# Designing a minibinder against a whitefly phosphatidylethanolamine-binding protein

An arginine, long and positively charged, stands on a strand of the phosphatidylethanolamine-binding protein of Bemisia tabaci. It marks one side of a site that also takes in loops and largely hydrophobic helices.

Target sequence: MKTNAMFFTTLPVIFLFLVYAKHKRRFFPTSGTKIKMYLCTRVPHYVFILNFGISLISAVTKEVKQQLTQHRILPDVIEVFPTSVIHVEYEQQALKIAELLKLDQVKTKPSVSWPAAPDALYTLIMTDADYPAPSAPNRTEFLHWMIINMEGSTLDVSNAETTVEYLAPLANSTPGCHRYVFTAYRQGSEEILDDFPLLDTRAVAKRANFSTIAFVEKHQLGYPVAVNFYKVDFNND

Starting minibinder, 73 residues: MSDREMTEEELEFVMTYEPNKPEDRKKILAELQTPEQRIDMIKLAIMLLFETDDEETFNKAYRLILFLAMNLD

This is the structural model for those sequences.
């Protein structure tokens, strides 16, 4: 089962509930061969499950929007709310939106997933939104990771053609709380052929002063389909 | 308590408009202008998700539910 290994986080909780509720529905007595496409109010457990599901979905999406606004991911990195949240796992630990992580938790690239259309191509971008520093008056982004032409059927970072190699948050980052933001975009009907420079982990200077919004506009990527972020606090004593 | 058949137009809406496409986002929001209309479509999409055995239909309904929930204001 695709959902049995998922940990409870914001949007995966919605997916897990809907799959669980669908399987529980199959154990209720039904007429077997007739399916009505109505809201069924004749089975009290079904009505309760539906109402609980709407409440859960509403609460989870409200929390996501609050975190994106409170931490200024909107408008610093994105201009509109995404459709969903990127499921990010570092060493099998699922990221909770806005979580404070330590450097040893993010040393290697994570796995990612989101509700993708299997016939579409996606662009994944990870940046530090607080370049050169959280206190800087005209902050830009530092580009940590980028994959283009990512197939929606697999979302496999292990075999993807990575344009910008994953560079973990740097131990020598400026003091303060840095926001590390993942954004995903659906590409148009064709591959992006205008290659961004291939950057390995040694290519630090070309990662600086990146703009997710400008890149998205240049490639006509539209609105983010999914977002997530974590924070790292560099201080400190 | 009232029974209501899903109209062919409502099913076509779920299956046609993809919220991950920018142009379809505009169409969805133009057709569902109020929070009440969006909540009603969320309910319908959840019911379709429960009733369907088709993976494509399940996933389309799921993406629409998430999009509308993020746009209830």
């Amino acid at each position: 089962m695709k959902t049995n290994a998922m940990f409870f986080t914001t949007l995966p909780v919605i997916f897990l509930f809907l799959v669980y509720a669908k399987h529980k529905r199959r154990f209720f007595p039904t007429s077997g061969t007739k399916i009505k496409m109505y809201l069924c109010t004749r089975v009290p457990h079904y009505v309760f499950i539906l109402n609980f599901g709407i409440s859960l979905i509403s609460a989870v999406t409200k929390e996501v929007k609050q975190q994106l606004t409170q931490h200024r991911i909107l408008p610093d990195v994105i201009e509109v709310f995404p459709t969903s949240v990127i499921h990010v796992e570092y060493e099998q630990q699922a990221l909770k939106i806005a979580e404070l992580l330590k450097l040893d938790q993010v040393k290697t690239k994570p796995s990612v997933s989101w509700p993708a259309a299997p016939d579409a191509l996606y662009t994944l971008i990870m940046t530090d939104a607080d370049y050169p520093a959280p206190s800087a008056p005209n902050r830009t982004e530092f580009l940590h990771w980028m994959i283009i032409n990512m197939e929606g059927s697999t979302l496999d970072v292990s075999n993807a053609e990575t344009t910008v190699e994953y560079l973990a948050p740097l131990a020598n980052s400026t003091p303060g709380c840095h926001r590390y933001v993942f954004t995903a975009y659906r590409q148009g009907s064709e591959e992006i052929l205008d290659d961004f420079p291939l950057l390995d982990t040694r290519a630090v200077a070309k990662r600086a002063n990146f703009s997710t919004i400008a890149f998205v506009e240049k490639h006509q990527l539209g609105y983010p389909v999914a977002v997530n972020f974590y924070k790292v606090d560099f201080n400190n004593d | 308590m009232s029974d209501r058949e899903m109209t062919e137009e409502e099913l076509e809406f779920v299956m046609t408009y993809e919220p991950n496409k920018p142009e379809d986002r505009k169409k969805i929001l133009a057709e569902l202008q109020t929070p009440e209309q969006r909540i009603d479509m969320i309910k319908l999409a959840i019911m379709l998700l429960f009733e369907t055995d088709d993976e494509e239909t399940f996933n389309k309904a799921y993406r629409l539910i998430l999009f509308l929930a993020m746009n209830l204001d």

All structures and binding changes here are computed predictions, not laboratory measurements. Each variant mutates the binder and is compared with the baseline, the best design so far.

## Around the target's strands

Problem: Does glutamate in place of Asn20 strengthen the binder's hold on the target?

Solution: Yes, predicted binding strengthens. In this binder loop, asparagine hydrogen-bonds to the target's Tyr122 and Pro115 backbone and rests against its Val225. Glutamate gives up the backbone bond, keeps the rest and forms a salt bridge with target Arg186. That pairing of opposite charges probably explains the gain, and Glu20 is carried forward.

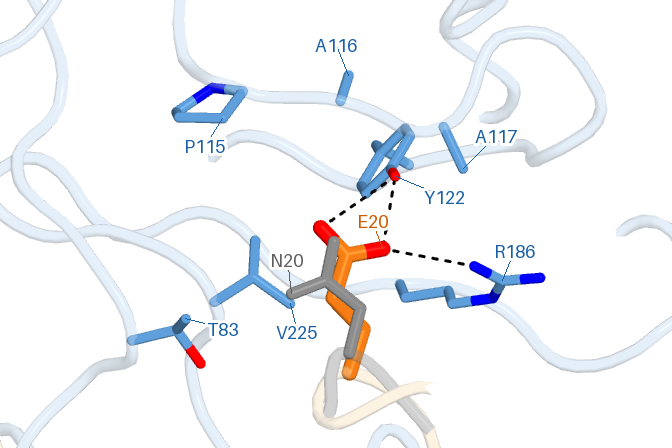
Glutamate (orange) in place of Asn20 (gray), with target residues including Tyr122, Arg186 and Val225 in blue. Throughout, dashed lines are the polar contacts of just the one model drawn; some don't hold up in repeat predictions, and the text doesn't count them.

Problem: What is expected from tryptophan in place of Glu20, tyrosine in place of Asn59 and glutamate in place of Leu66?

Solution: Binding is likely to be greatly impaired, so the baseline stays. The variant cannot be placed reliably. Position 20 loses its charge, while helix 4 gains one where Leu66 meets the target's nonpolar Ile14 and Pro115. Either could hurt; Asn59 has no stable contact to lose.

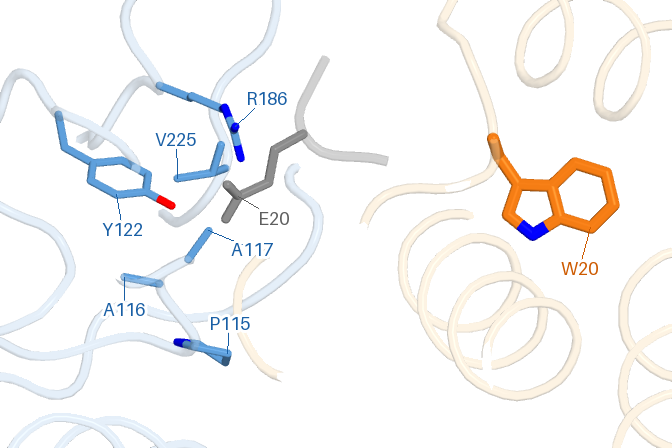
Tryptophan in place of Glu20, overlaid on the earlier pose, with target Tyr122 and Arg186.

Problem: Is binding lost with leucine in place of Lys21, aspartate in place of Glu55, alanine in place of Tyr62 and phenylalanine in place of Leu66?

Solution: No, a gain is predicted, and all four mutations are kept. Leu21 lies against target Arg186 without lysine's repelling charge. Ala62 gives up target Leu18, which Phe66 picks up along with target Ser84, suggesting that the small residue makes room for the ring. Asp55 only grazes the target. The binder also shifts, and no single mutation can be credited.

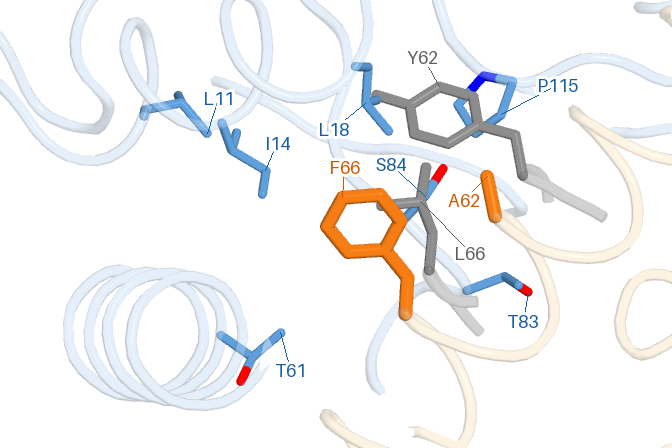
Phenylalanine in place of Leu66 and alanine in place of Tyr62, with target Ile14, Leu18, Ser84 and Pro115.

Problem: With arginine in place of Glu18, does the binder attach better?

Solution: No, it is predicted to attach far less well, and Glu18 stays. This loop glutamate only brushes target Arg186, yet with arginine no dependable arrangement emerges. Repulsion between the positive side chains is a plausible cause.

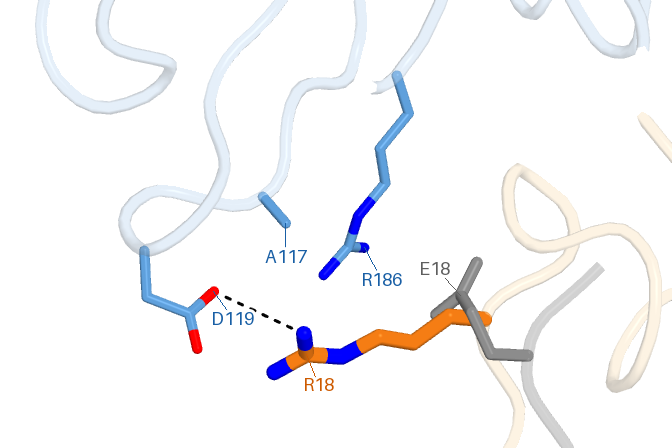
Arginine in place of Glu18, with target Ala117, Asp119 and Arg186.

## Binder helix 3 and its surroundings

Problem: Do isoleucine in place of Arg4, phenylalanine in place of Leu11 and methionine in place of Phe50 strengthen the hold?

Solution: No, modelled binding gets weaker, and the baseline stands. Phe50 nestles among target Phe17, Tyr20, Ala21, Lys24 and Ile49, whereas methionine meets only target Tyr46. Position 11 loses target Ile35, and Ile4 makes only faint contact. Losing the broad ring at position 50 may be the main cost, though it is not tested alone.

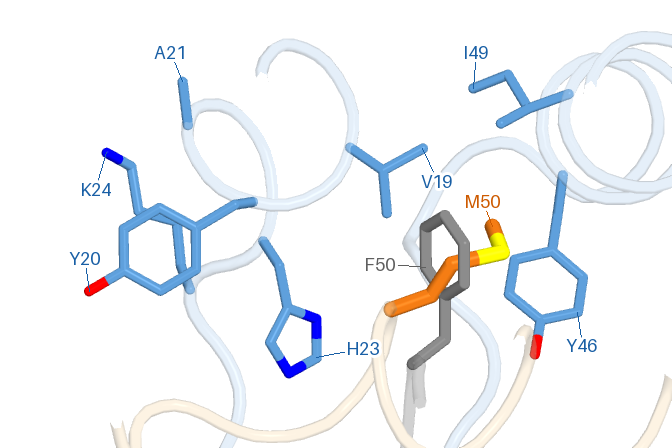
Methionine in place of Phe50, with target Tyr20, Ala21, Lys24, Tyr46 and Ile49.

Problem: How should glutamine in place of Glu51 compare with the baseline?

Solution: Predicted binding is comparable, and the mutation is not kept. Glutamate skims the target around Phe28 and Met37. Glutamine settles against target Phe28 and hydrogen-bonds to target Tyr46, but these added contacts bring no evident benefit.

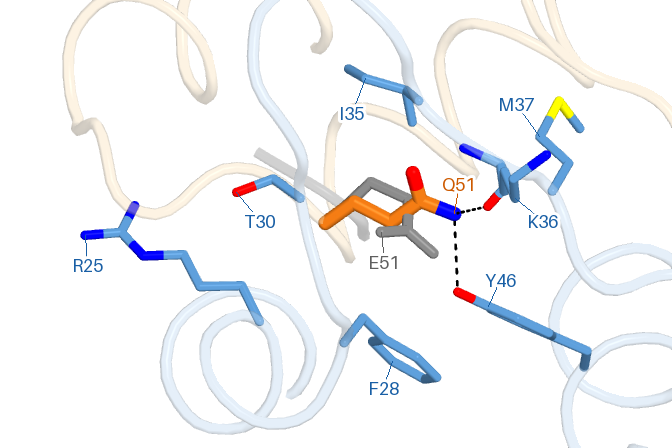
Glutamine in place of Glu51, with target Phe28, Met37 and Tyr46.

Problem: Is binding lost with isoleucine in place of Leu11, glycine in place of Arg25 and isoleucine in place of Met47?

Solution: Yes, computed binding declines sharply, and the variant is dropped. The original residues touch target Ile35, Tyr223 and Leu50, respectively; their replacements have no trustworthy placement. Flexible glycine and beta-branched isoleucine both suit helices less well than the residues they replace, so the fold may suffer along with the contacts.

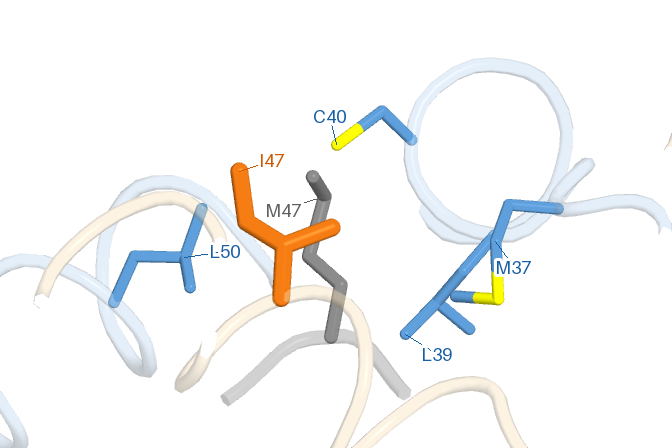
Isoleucine in place of Met47, overlaid on the earlier pose, with target Met37 and Leu50.

## Along binder helix 4

Problem: Does the binder attach better with lysine in place of Glu20, glutamate in place of Met47, leucine in place of Phe66 and tyrosine in place of Met70?

Solution: No, far poorer attachment is predicted, and the baseline remains. With no reliable complex, only the old contacts offer clues. Lysine would face the like charge of target Arg186, glutamate would meet the target's nonpolar Leu50, and position 66 loses its ring. Tyrosine's effect cannot be separated from these.

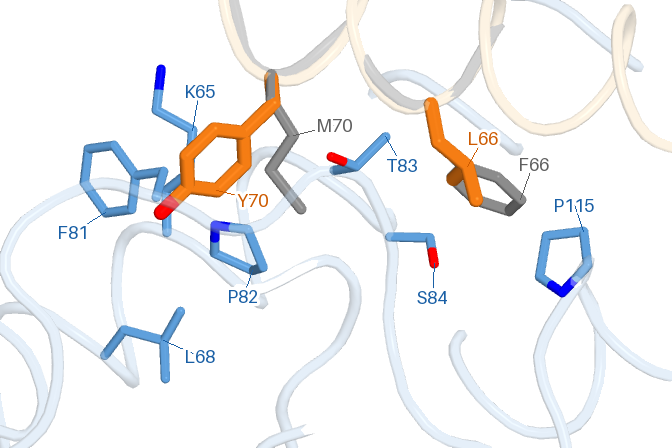
Tyrosine in place of Met70 and leucine in place of Phe66, overlaid on the earlier pose, with target Lys65, Pro82, Ser84 and Pro115.

Problem: Is the hold strengthened by glutamine in place of Glu20, methionine in place of Leu49, aspartate in place of Asn59 and phenylalanine in place of Met70?

Solution: No, predicted binding weakens, and the set is discarded. Gln20 hydrogen-bonds to target Arg186 but cannot form the salt bridge. Asp59 loses asparagine's contact with target Pro115 and its bond to the target's Ala116 backbone. Met49 finds no lasting partner, while Phe70 gains neighbours. The binder shifts, and the losses appear to outweigh any gain.

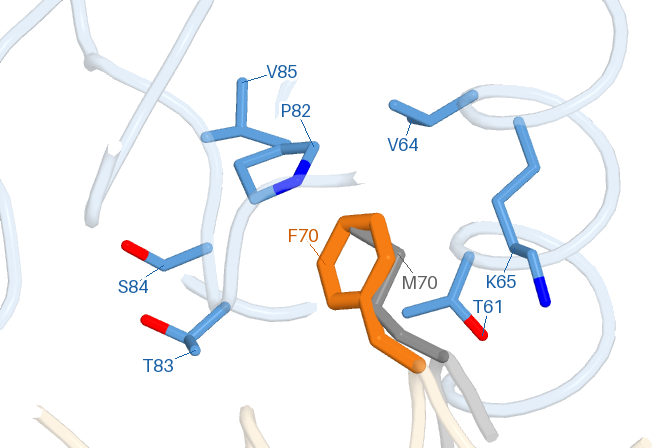
Phenylalanine in place of Met70, with target Thr61, Val64, Lys65 and Pro82 through Val85.

Problem: What is expected from phenylalanine in place of Met70 alone?

Solution: Binding is expected to improve, and Phe70 joins the baseline. The ring keeps methionine's contacts with target Thr61, Val64 and Lys65 and also reaches the target loop from Pro82 to Val85. It probably fills the space between helix and loop more fully. The previous variant's decline therefore seems to involve its other mutations.

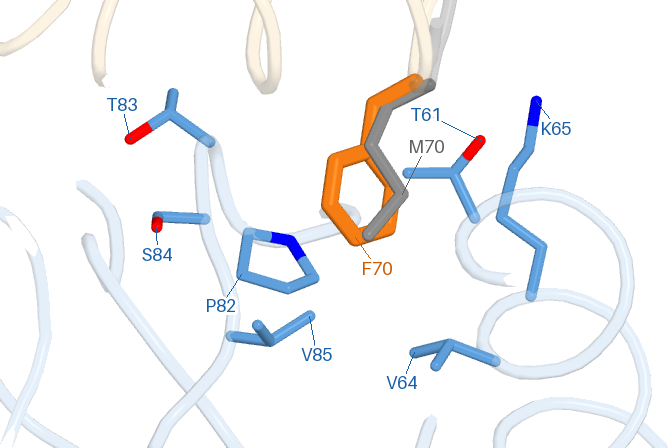
Phenylalanine in place of Met70, shown with target Thr61, Lys65, Pro82 and Val85.

Problem: Is binding lost with glutamine in place of Glu18, isoleucine in place of Phe58 and asparagine in place of Arg63?

Solution: Yes, modelled binding falls steeply, and none is kept. Phe58 lies against target Leu18, Ala21 and Lys22, while isoleucine scarcely reaches that lysine. Arg63 hydrogen-bonds to the backbone of target Pro115 and Ala116, bonds the shorter asparagine loses. Reach seems important here, and a new hydrogen bond from Gln18 to target Arg186 does not rescue the variant.

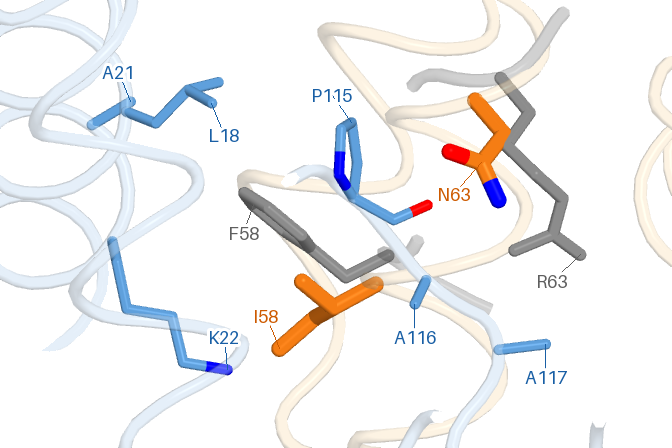
Asparagine in place of Arg63 and isoleucine in place of Phe58, with target Leu18, Lys22, Pro115 and Ala116.

## The flanking loops

Problem: Does the binder attach better with phenylalanine in place of Leu11, serine in place of Glu51 and alanine in place of Glu56?

Solution: Yes, better attachment is predicted, and all three are carried forward. Leu11 has no stable partner in this baseline, but Phe11 reaches target Thr33. Position 51 trades target Met37 and Cys40 for target Ile35, which binder Leu48 now also touches. Ala56 keeps the contact with target Pro118. Small, uncharged residues may suit these nonpolar neighbours, though no mutation is isolated and Phe11 also appears in an earlier, poorer variant.

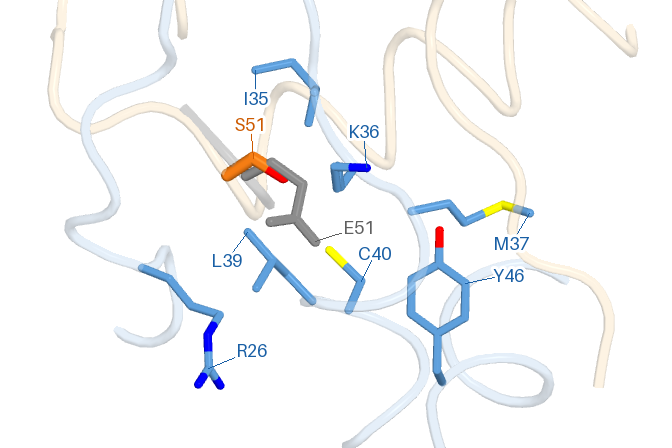
Serine in place of Glu51, with target Ile35, Met37 and Cys40.

Problem: Do leucine in place of Met6, glutamate in place of Phe13, alanine in place of Arg63 and methionine in place of Phe70 strengthen the hold?

Solution: No, computed binding is much weaker, and the baseline stays. No convincing complex emerges. Alanine cannot make Arg63's hydrogen bonds, and methionine reverses the earlier gain at position 70, so both are suspects. Met6 touches target Ile35, while Phe13 has no regular target partner; the effect of replacing either is unclear.

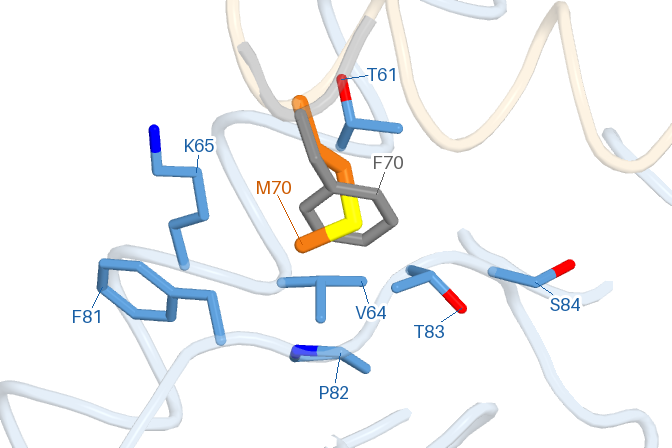
Methionine in place of Phe70, overlaid on the earlier pose, with target Thr61, Val64, Lys65 and Pro82.

Problem: What is expected from leucine in place of Glu8, leucine in place of Arg25, glutamate in place of Asp55 and glutamine in place of Asp73?

Solution: Binding is predicted to be severely impaired, and the variant is set aside. Its placement is too uncertain to read. In the baseline, binder Arg25 leans on target Tyr223 and binder Asp55 forms a salt bridge with the target's own Arg25, while Glu8 and Asp73 hover near target lysines. Disturbing these may matter, but the contacts do not single out a cause.

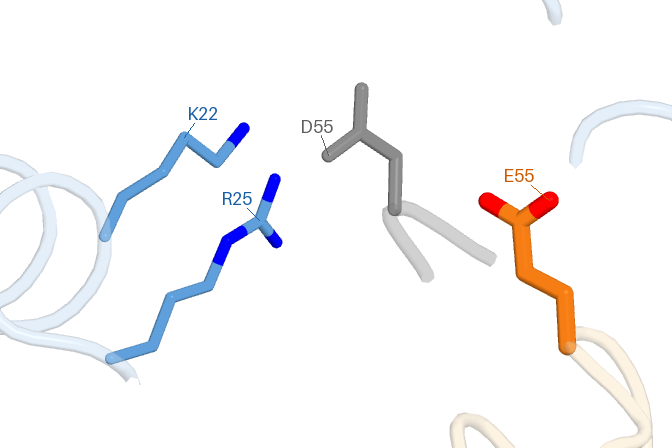
Glutamate in place of Asp55, overlaid on the earlier pose, with target Lys22 and Arg25.

Problem: Is binding lost with tryptophan in place of Arg4?

Solution: No, predicted binding is preserved at about the same level, and Arg4 stays. This loop arginine only grazes target Met37 and Tyr38, whereas tryptophan rests on target Thr41 and Leu50. The contacts do not explain why the extra packing brings no gain.

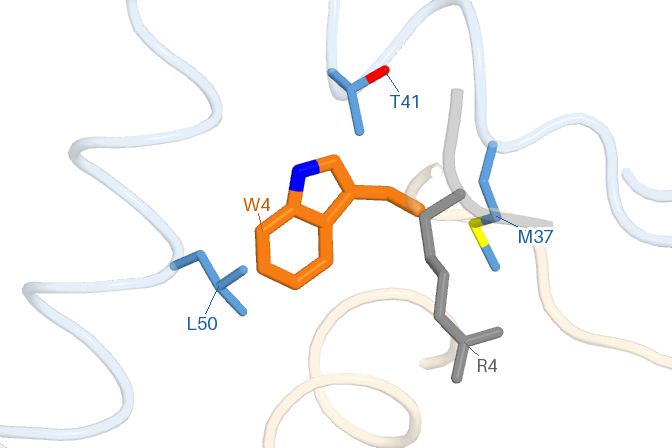
Tryptophan in place of Arg4, with target Met37, Thr41 and Leu50.

Problem: With proline in place of Thr52, does the binder attach better?

Solution: No, it is modelled to attach about as before, and the baseline is unchanged. Threonine's backbone hydrogen bond to target Arg25 gives way to light contact along that target loop. Binder Phe58 gains contact with the same arginine while binder Leu48 and Ala56 lose their partners, so the changes may cancel.

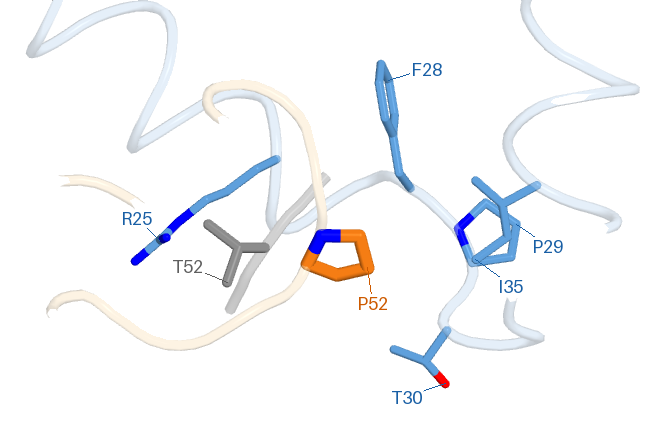
Proline in place of Thr52, with target Arg25, Phe28, Pro29 and Thr30.

## The whole interface

The best design is the variant that adds Phe11, Ser51 and Ala56 to the earlier Glu20, Leu21, Asp55, Ala62, Phe66 and Phe70. Its interface is modelled with confidence, and its predicted binding is far better than the starting design's.

Final sequence: MSDREMTEEEFEFVMTYEPELPEDRKKILAELQTPEQRIDMIKLAIMLLFSTDDDATFNKAARLIFFLAFNLD

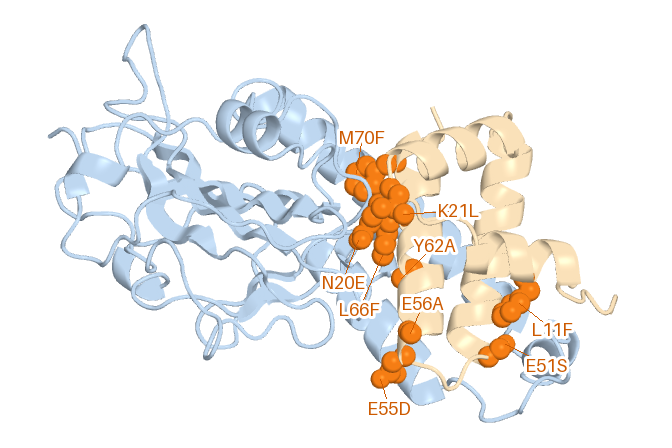
The final complex, with the target pale blue, the binder pale orange and side chains that differ from the start as orange spheres.

Near target Arg186, the predictions favor glutamate at binder position 20 and no positive charge at 18, with an uncharged residue probably preferable at 21. Against the target's helices they favor phenylalanine at binder positions 50, 58, 66 and 70, though only the last is tested alone. A small residue at 62 may make room for its neighbouring ring. Binder Asn59 and Arg63 supply hydrogen bonds to the backbone around target Ala116.

Evidence from combined mutations also favors keeping binder Arg25 and Asp55, a nonpolar methionine at 47, and small uncharged residues at 51 and 56. The predictions argue against positive charge facing target Arg186, acids on the hydrophobic face, and trimming the rings and hydrogen-bonding side chains that carry the interface.